The starting design was a 120-residue nanobody set against a largely helical, acidic face of an MmcQ/YjbR family DNA-binding protein from Agromyces.

Target sequence: MAVIDDVQALGAELERSYHATVRGRLKFRVGQMVYVAFSLDQRVMGFAFPKEERAALVAGNPRKFQMPSDSDLRFNWVHADLVALEPAEARELVVDAWRMVVPAKISRAYDLAHPAGPQ

Starting nanobody: QVQLQESGGGLVQPGGSLRLSCAASGFPFRNRRMYWVRQAPEKGLEWVSTISRRSLLIYYKDSVKGRFTVSRDNAKNTLYLQMNSLKPEDAAQYYCATPGHGGSIYFLYRGQGTQVTVSS

This is the structural model for those sequences.
């Protein structure tokens, strides 16, 4: 199963999460908040990530992660190359991005229902 | 409720080593990425290192990279920080932490901390 199909199925499972397509680009949303977005060729996944940590993530893992575009630098956002990610790694990133856009009680309910983490 | 208890701090000379431990309870530890953060006197909270729930992503503040190693044992609900080649600028109260709400370091749950002192 391709990584994008796996994370798409995961996103459909997450509470309050829904998919949208905007100008051909797949996005995962909670309310008005986009927490995952894919490039048109689906090689790049953008996802919510703390901007205070993102330079360190990219510097330590430059094959996997890239800084976002200049216009997105002000947001909690970073890019990943999907072919460089392990499936379990991609699932962790999607769940953590979703945690950034839902209330803590919803994130905690997910943890209780999934004691081993994302499957 | 989230409980985090740090230990292993102490006084070392420059170039010395310490190993910090963090015992976690009250939340599904293995479902959370974990952090080490530190605070020196009269300074703000500074991020040191992050480890993902399965240790697949590990990253460090640039100034500690190569000297510090974070690890976790999910069966024991324990987080570790091996600190080698310690410098005076590493002296701080060290905390383990996990994101609460919003994912920012300003909203982390953290423990009481353990003091690391580096003196010549």
């Amino acid at each position: 199963m391709a990584v994008i199909d796996d994370v798409q199925a995961l996103g459909a499972e997450l509470e309050r999460s829904y998919h949208a397509t905007v100008r051909g680009r797949l996005k995962f949303r909670v309310g008005q908040m986009v927490y995952v977005a894919f490039s048109l060729d689906q090689r790049v996944m953008g996802f919510a990530f703390p901007k205070e940590e993102r330079a360190a993530l990219v510097a330590g893992n430059p094959r996997k992660f890239q800084m976002p575009s200049d216009s997105d630098l002000r947001f909690n956002w970073v890019h990943a190359d999907l072919v460089a990610l392990e499936p379990a790694e991609a699932r962790e990133l999607v769940v953590d991005a979703w945690r950034m856009v839902v209330p803590a009680k919803i994130s905690r309910a997910y943890d209780l229902a999934h004691p081993a983490g994302p499957q | 409720q989230v409980q985090l208890q740090e230990s292993g701090g102490g006084l070392v000379q420059p170039g010395g080593s310490l190993r910090l431990s963090c015992a976690a309870s009250g939340f599904p530890f293995r479902n959370r990425r974990m952090y080490w953060v530190r605070q020196a006197p009269e300074k703000g909270l500074e991020w040191v290192s992050t480890i993902s729930r399965r240790s697949l992503l590990i990253y460090y503040k640039d100034s500690v990279k190569g000297r510090f190693t974070v690890s976790r044992d999910n069966a024991k609900n324990t987080l570790y920080l091996q600190m080698n080649s310690l410098k005076p600028e590493d002296a701080a109260q060290y905390y383990c932490a996990t994101p609460g709400h919003g994912g920012s370091i300003y909203f982390l749950y953290r423990g009481q901390g353990t003091q690391v002192t580096v003196s010549s």

All structures and outcomes described here were computed from models of the interface, not measured. Residues are numbered sequentially along each chain, not by an antibody scheme.

The binder's first loop, CDR1, lay across target Glu53, Asp96, Arg99 and Asp111. CDR2 covered the target helix bearing Ala88, Glu89 and Glu92 and reached a nonpolar patch around target Leu57 and Phe65. In CDR3, His101 met target Ala104, while framework Trp47 rested on target Ala56. Each mutant was made from the current lead, initially this design, and compared with it.

The first mutant carried Gly26→Glu, at a CDR1 position that grazed target Arg108. The prediction flagged it as probably neutral for affinity, and the lead was unchanged. The glutamate found no lasting partner, and small gains elsewhere, including a hydrogen bond from binder Thr50 to target Glu53, brought no evident advantage.

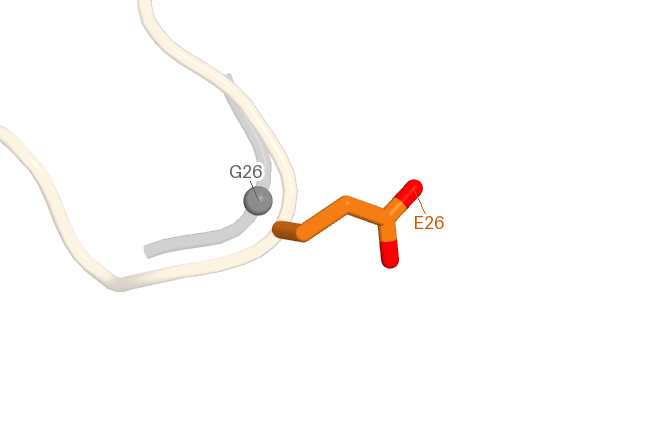
Gly26→Glu, with no target residue near enough to draw; close-ups show old side chains in gray, new ones in orange and target residues in blue. Only one of the repeated predictions is pictured each time, with dashes for its possible hydrogen bonds; the description keeps to bonds found in a majority of the models.

Arg30→Glu + Gly102→Ala altered two light contacts, the first with target Pro115 and Ala116, the second with target Arg99 and Met100. Our model estimated that the pair greatly diminished binding. It could not place the mutant reliably. An added carboxylate may have been unwelcome on this acidic surface, or CDR3 may have needed glycine's small size and flexibility.

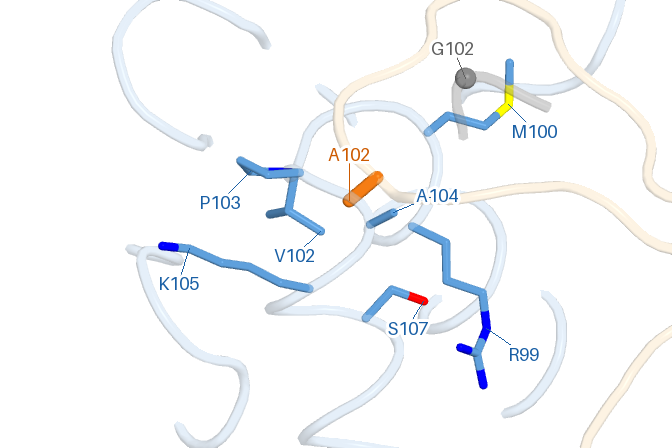
Gly102→Ala, overlaid on the lead's pose near target Arg99, Met100 and Ala104.

Arg33→Asn + Arg53→Asn replaced two arginines that formed salt bridges with target Asp96; Arg53 also paired with target Glu92. With these mutations, predicted binding appeared sharply reduced. No dependable pose emerged. Removing both positive partners of Asp96 was a plausible cause, though their shares could not be separated.

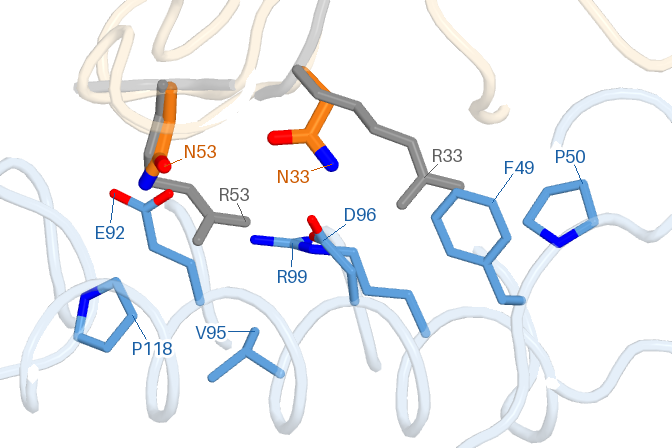
Arg33→Asn + Arg53→Asn, overlaid on the lead's pose near target Glu92, Asp96 and Arg99.

Arg53→Gln + Arg54→Gly changed adjacent CDR2 residues. Arg53 made its salt bridges close to the like charge of target Arg99, while Arg54 only brushed target Ala88, Glu92, Ala116 and Pro118. Against the current lead, the computed outcome was strongly positive for binding, and both mutations were carried forward. Gln53 lay against target Glu92 and hydrogen-bonded to Asp96, and the Gly54 backbone bonded to Glu92. The pair probably kept both acids engaged while easing repulsion from Arg99.

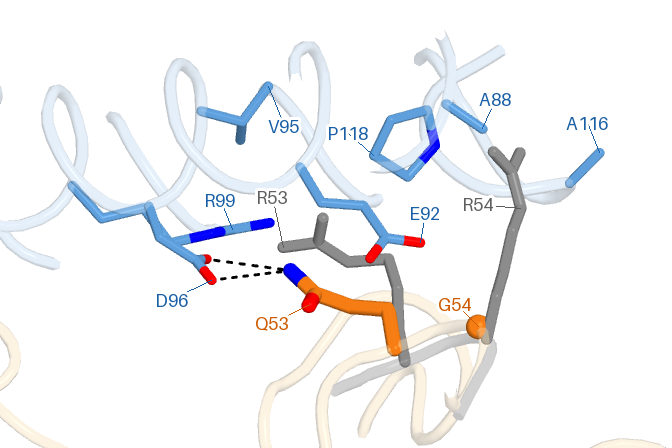
Arg53→Gln + Arg54→Gly, with target Ala88, Glu92, Asp96 and Arg99.

Gln53→Lys exchanged that glutamine, the partner of target Glu92 and Asp96, for a cation. It was flagged for a large predicted loss of affinity. Lysine still touched Glu92 and bonded to it through the backbone, but the hydrogen bond to Asp96 vanished, as did the one from binder Gly54 to Glu92. Despite the neighboring acids, this site seemed to suit a neutral amide better than a positive charge.

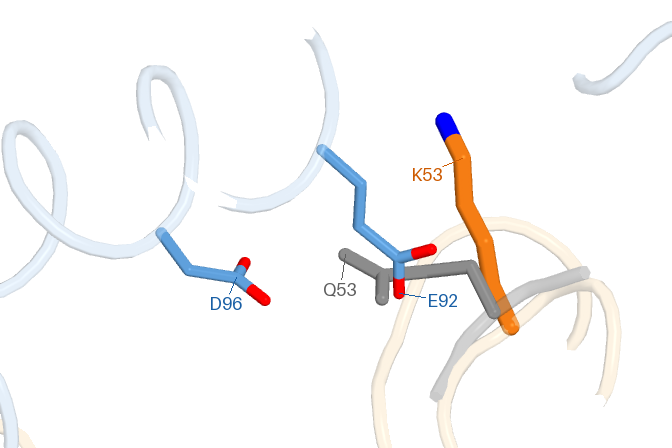
Gln53→Lys, with target Glu92 and Asp96.

Arg33→His + Leu56→Val changed the residue bridging to target Asp96 and a leucine resting on target Ala88 and Glu89. Our model estimated that binding fell steeply. Valine kept the leucine's partners and added target Glu92, whereas histidine scarcely reached Asp96. The lost salt bridge was the likelier cause, histidine being shorter than arginine and mostly uncharged.

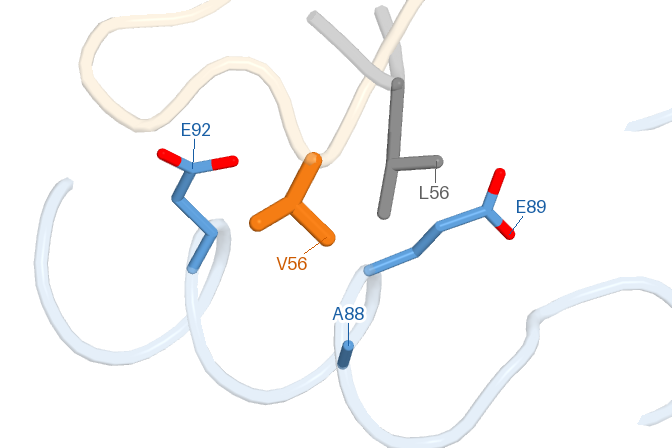
Leu56→Val, with target Ala88, Glu89 and Glu92.

In Arg32→Asp + Gln53→Arg, the outgoing arginine had paired with target Asp111 and leaned on Arg99, and the glutamine had bonded to target Asp96. In their absence, modelled binding appeared much weaker. The pose shifted, and binder Asn31 lost its hydrogen bonds to the backbone of target His114 and Gly117. Repulsion probably contributed at both sites, since Asp32 now lay near target Asp111 and Arg53 near target Arg99.

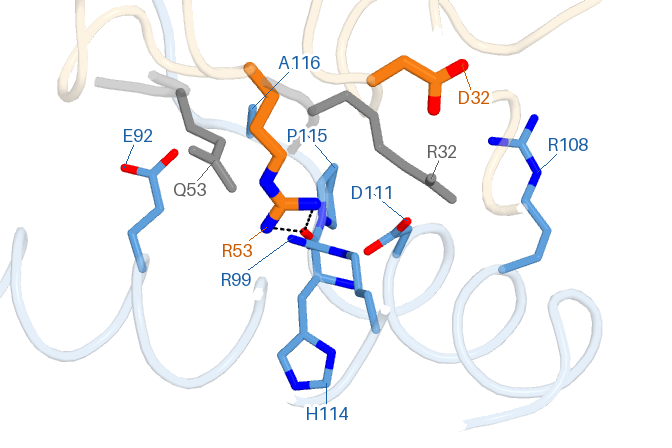
Arg32→Asp + Gln53→Arg, with target Glu92, Arg99, Asp111 and Ala116.

Pro28→Thr + Arg32→Gln + Met34→Arg involved two CDR1 residues touching target Asp111 and a methionine with no stable target contact. The computed comparison with the lead was strongly negative for binding. Thr28 only grazed Asp111, and Gln32 offered a hydrogen bond in place of the salt bridge. Arg34 found no partner; because this position usually points into the nanobody core, a charge there may also have disturbed the loop.

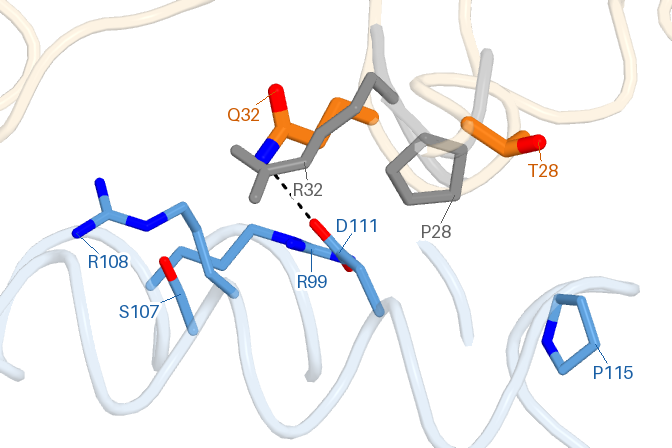
Pro28→Thr + Arg32→Gln, with target Arg99, Arg108 and Asp111.

Thr50→Arg + Gln53→Tyr + Tyr106→Arg replaced the hydrogen-bond partners of target Glu53 and Asp96, respectively, and a tyrosine then without a steady contact. The prediction flagged a severe loss of affinity. No trustworthy pose was available to explain it, although bulkier side chains at binder positions 50 and 53 could have crowded two polar contacts.

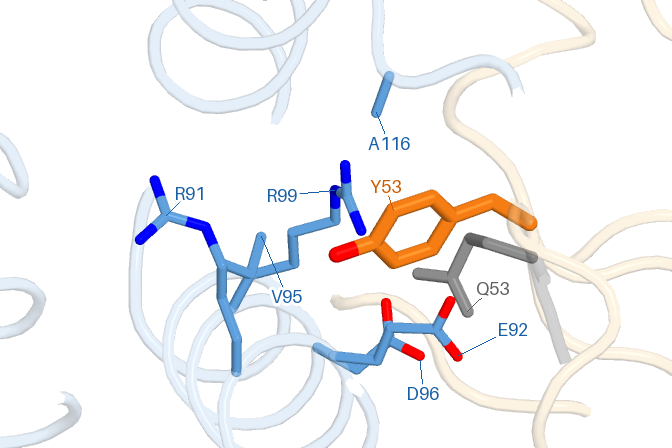
Gln53→Tyr, with target Glu92, Val95, Asp96 and Arg99.

Arg33→Asn + Tyr59→Met + Gly102→Tyr touched all three loops. Arg33 had bridged to target Asp96, Tyr59 had bonded to target Glu53 while covering Phe49, Ala56 and Leu57, and Gly102 had skimmed target Arg99 and Met100. Our model estimated that binding was greatly diminished. The binding geometry was left uncertain, but loss of the salt bridge and added bulk at position 102 were both suspects.

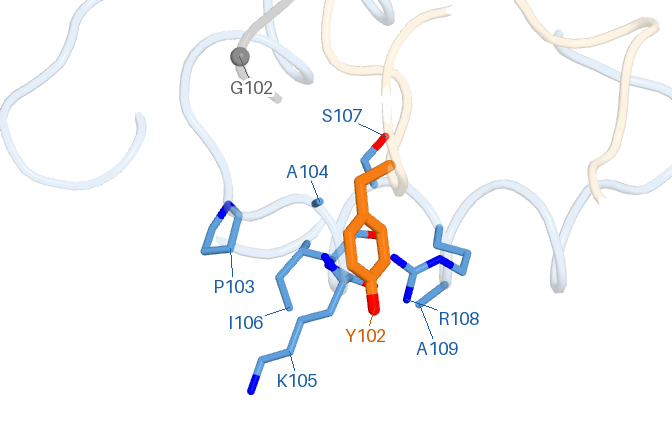
Gly102→Tyr, overlaid on the lead's pose beside target Pro103 through Ala109.

Tyr106→Asp changed a single CDR3 residue that had no persistent hold on the target. In its presence, predicted binding appeared unaffected, and the lead stood. Aspartate was equally unengaged, which probably explained why its charge was tolerated in the neighborhood of target Glu52.

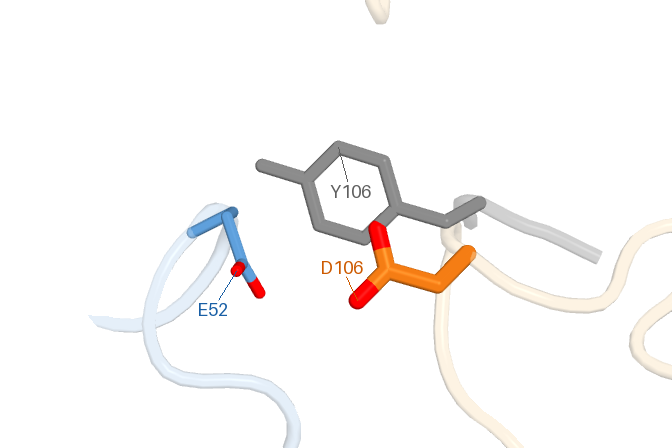
Tyr106→Asp, with target Glu52.

Gly100→Lys added a side chain at another CDR3 position lacking a regular partner. Computed against the current lead, the outcome was positive for binding, and the mutation was kept. Lysine made only glancing contact with target Ala104, too little to explain the gain. Attraction to the generally acidic target or a change in loop shape may have contributed.

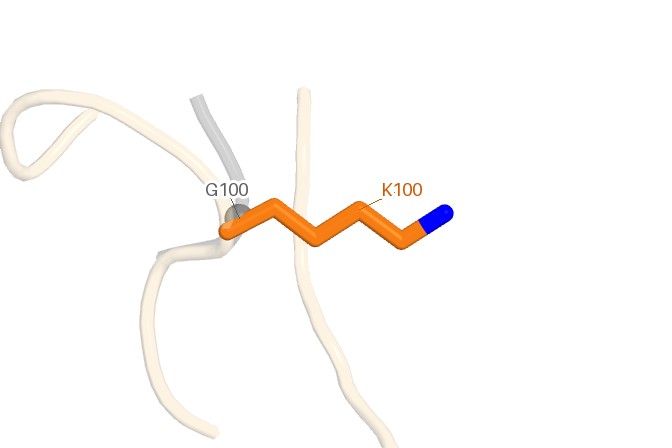
Gly100→Lys, with no target residue near enough to draw.

Asn31→Tyr + Arg33→Ala + Ile105→Val came next. Asn31 had hydrogen-bonded to target Arg99, His114 and Gly117, Arg33 had paired with target Asp96, and Ile105 had lain against target Glu52. The mutant was flagged for a large predicted drop in affinity. It had no well-defined pose, possibly because two of CDR1's polar anchors were disrupted together.

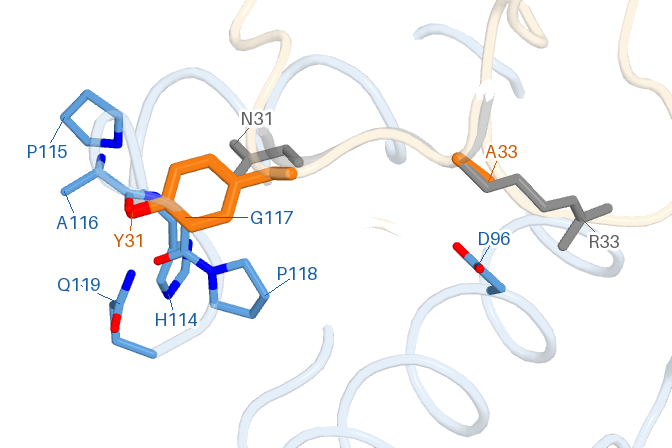
Asn31→Tyr + Arg33→Ala, overlaid on the lead's pose near target Asp96 and His114 through Gln119.

Gln53→Lys + Gly102→Leu + Gly103→Val altered the glutamine bonded to target Asp96 and two glycines lightly touching the surface around target Met100. Our model estimated that these mutations weakened binding markedly. It settled on no reliable arrangement. Lys53 had already been unfavorable alone, so any further cost of replacing the glycines remained unclear.

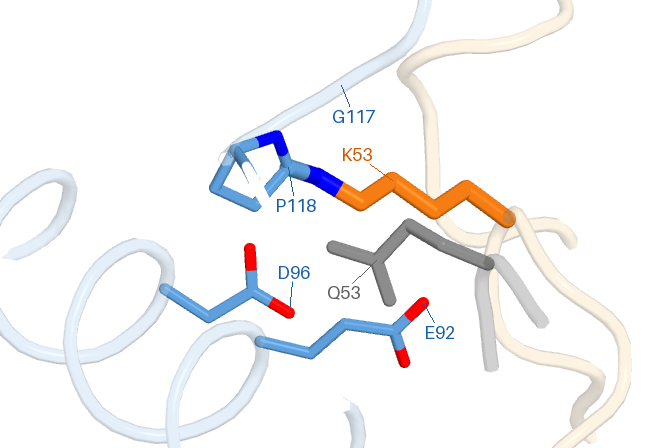
Gln53→Lys, with target Glu92, Asp96, Gly117 and Pro118.

Arg30→Asn + Tyr59→Met + Tyr106→Asn replaced three residues that made contact in the current lead: Arg30 with target Ala116 and Gly117, Tyr59 with target Glu53 and its nonpolar neighbors, and Tyr106, by now, with target Glu52. With all three mutations, modelled binding appeared essentially unchanged, and none was kept. Met59 retained only target Leu57, and Asn106 hardly reached Glu52. New hydrogen bonds, including binder Asn30 to the target Pro115 backbone and the binder Ile105 backbone to target Glu53, may have compensated.

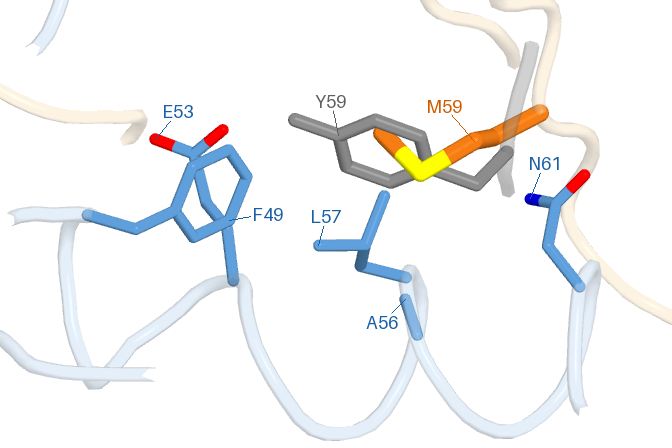
Tyr59→Met, with target Phe49, Glu53, Ala56, Leu57 and Asn61.

Gly54→Ser + Phe107→Asn + Leu108→Ile changed the glycine whose backbone bonded to target Glu92, along with two CDR3 residues that had no steady partners. The computed outcome relative to the lead was positive for binding, and all three were retained. Ser54 preserved the backbone bond and added one from its hydroxyl to Glu92, while Asn107 and Ile108 stayed unengaged. The backbones of binder Leu56 and Ile58 gained bonds to target Lys64 and Asn61, although binder Arg32 lost contacts. Serine offered the most direct explanation, but was not tested alone.

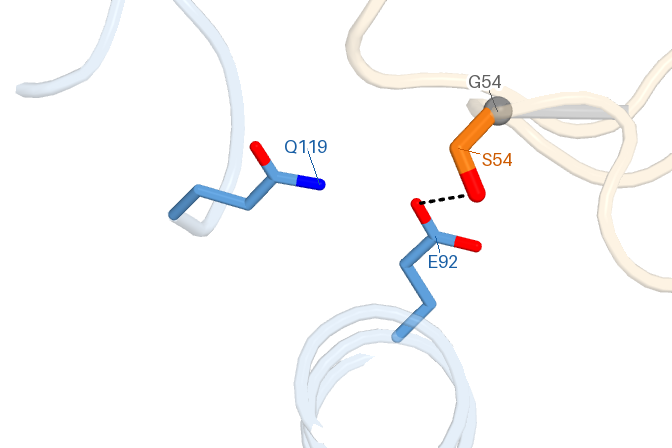
Gly54→Ser, with target Glu92 and Gln119.

In Arg33→His + Leu56→Asn + His101→Gln, the outgoing arginine had bridged target Glu53 and Asp96, the leucine had covered target Glu86, Ala88 and Glu89, and the histidine had met target Ala104, Ser107 and Arg108. The prediction flagged a major loss of affinity, and the lead stood. No credible pose resulted, perhaps because contacts in all three loops were weakened at once.

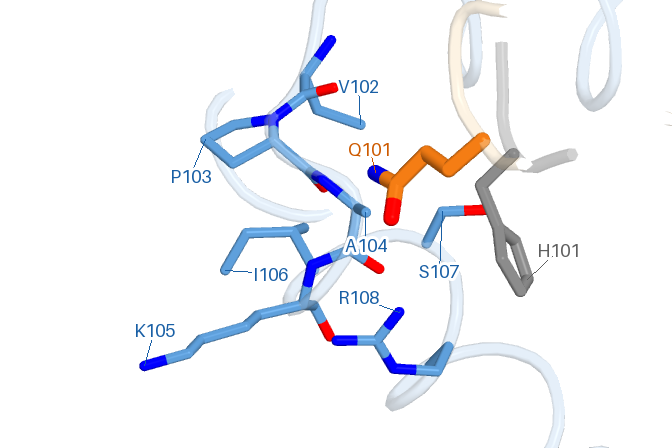
His101→Gln, overlaid on the lead's pose near target Ala104, Ser107 and Arg108.

The best design of the series therefore carried Arg53→Gln + Arg54→Ser + Gly100→Lys + Phe107→Asn + Leu108→Ile. Its interface was modelled with confidence, and its predicted binding ranked far above that of the start.

Final nanobody: QVQLQESGGGLVQPGGSLRLSCAASGFPFRNRRMYWVRQAPEKGLEWVSTISQSSLLIYYKDSVKGRFTVSRDNAKNTLYLQMNSLKPEDAAQYYCATPKHGGSIYNIYRGQGTQVTVSS

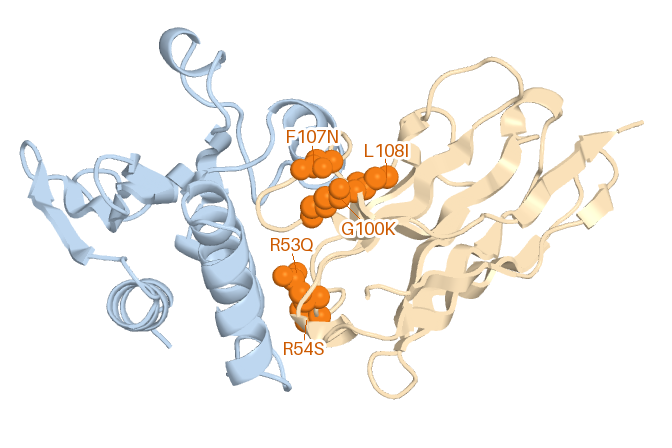
The final complex, with the target in pale blue, the binder in pale orange and side chains that differ from the start as orange spheres.

Taken together, the predictions favored a binder that met the target's acids with well-placed partners, since positive charge alone was not enough. At binder position 33 they favored arginine, bridging target Glu53 and Asp96. Every mutant lacking it fared far worse, although each carried other mutations too. At positions 53 and 54 they favored neutral hydrogen-bonding residues: glutamine for target Asp96, and a small residue, serine in the best design, for target Glu92. Lysine helped at binder position 100, for reasons the contacts left open.

Around this center, the favored binder used Asn31 to hold the backbone of the target's C-terminal segment, Tyr35 to bond to target Glu53, Leu56 and Leu57 for nonpolar packing, and His101 to meet the helix around target Ser107. Binder positions 26 and 106 tolerated change, as did 30 and 59 in one combination. The predictions argued against a positive charge at binder position 53. Less certainly, because the mutations came in groups, they also argued against an acid facing target Asp111, a charge at position 34, bulk at 50 and 53, and anything larger than glycine at 102.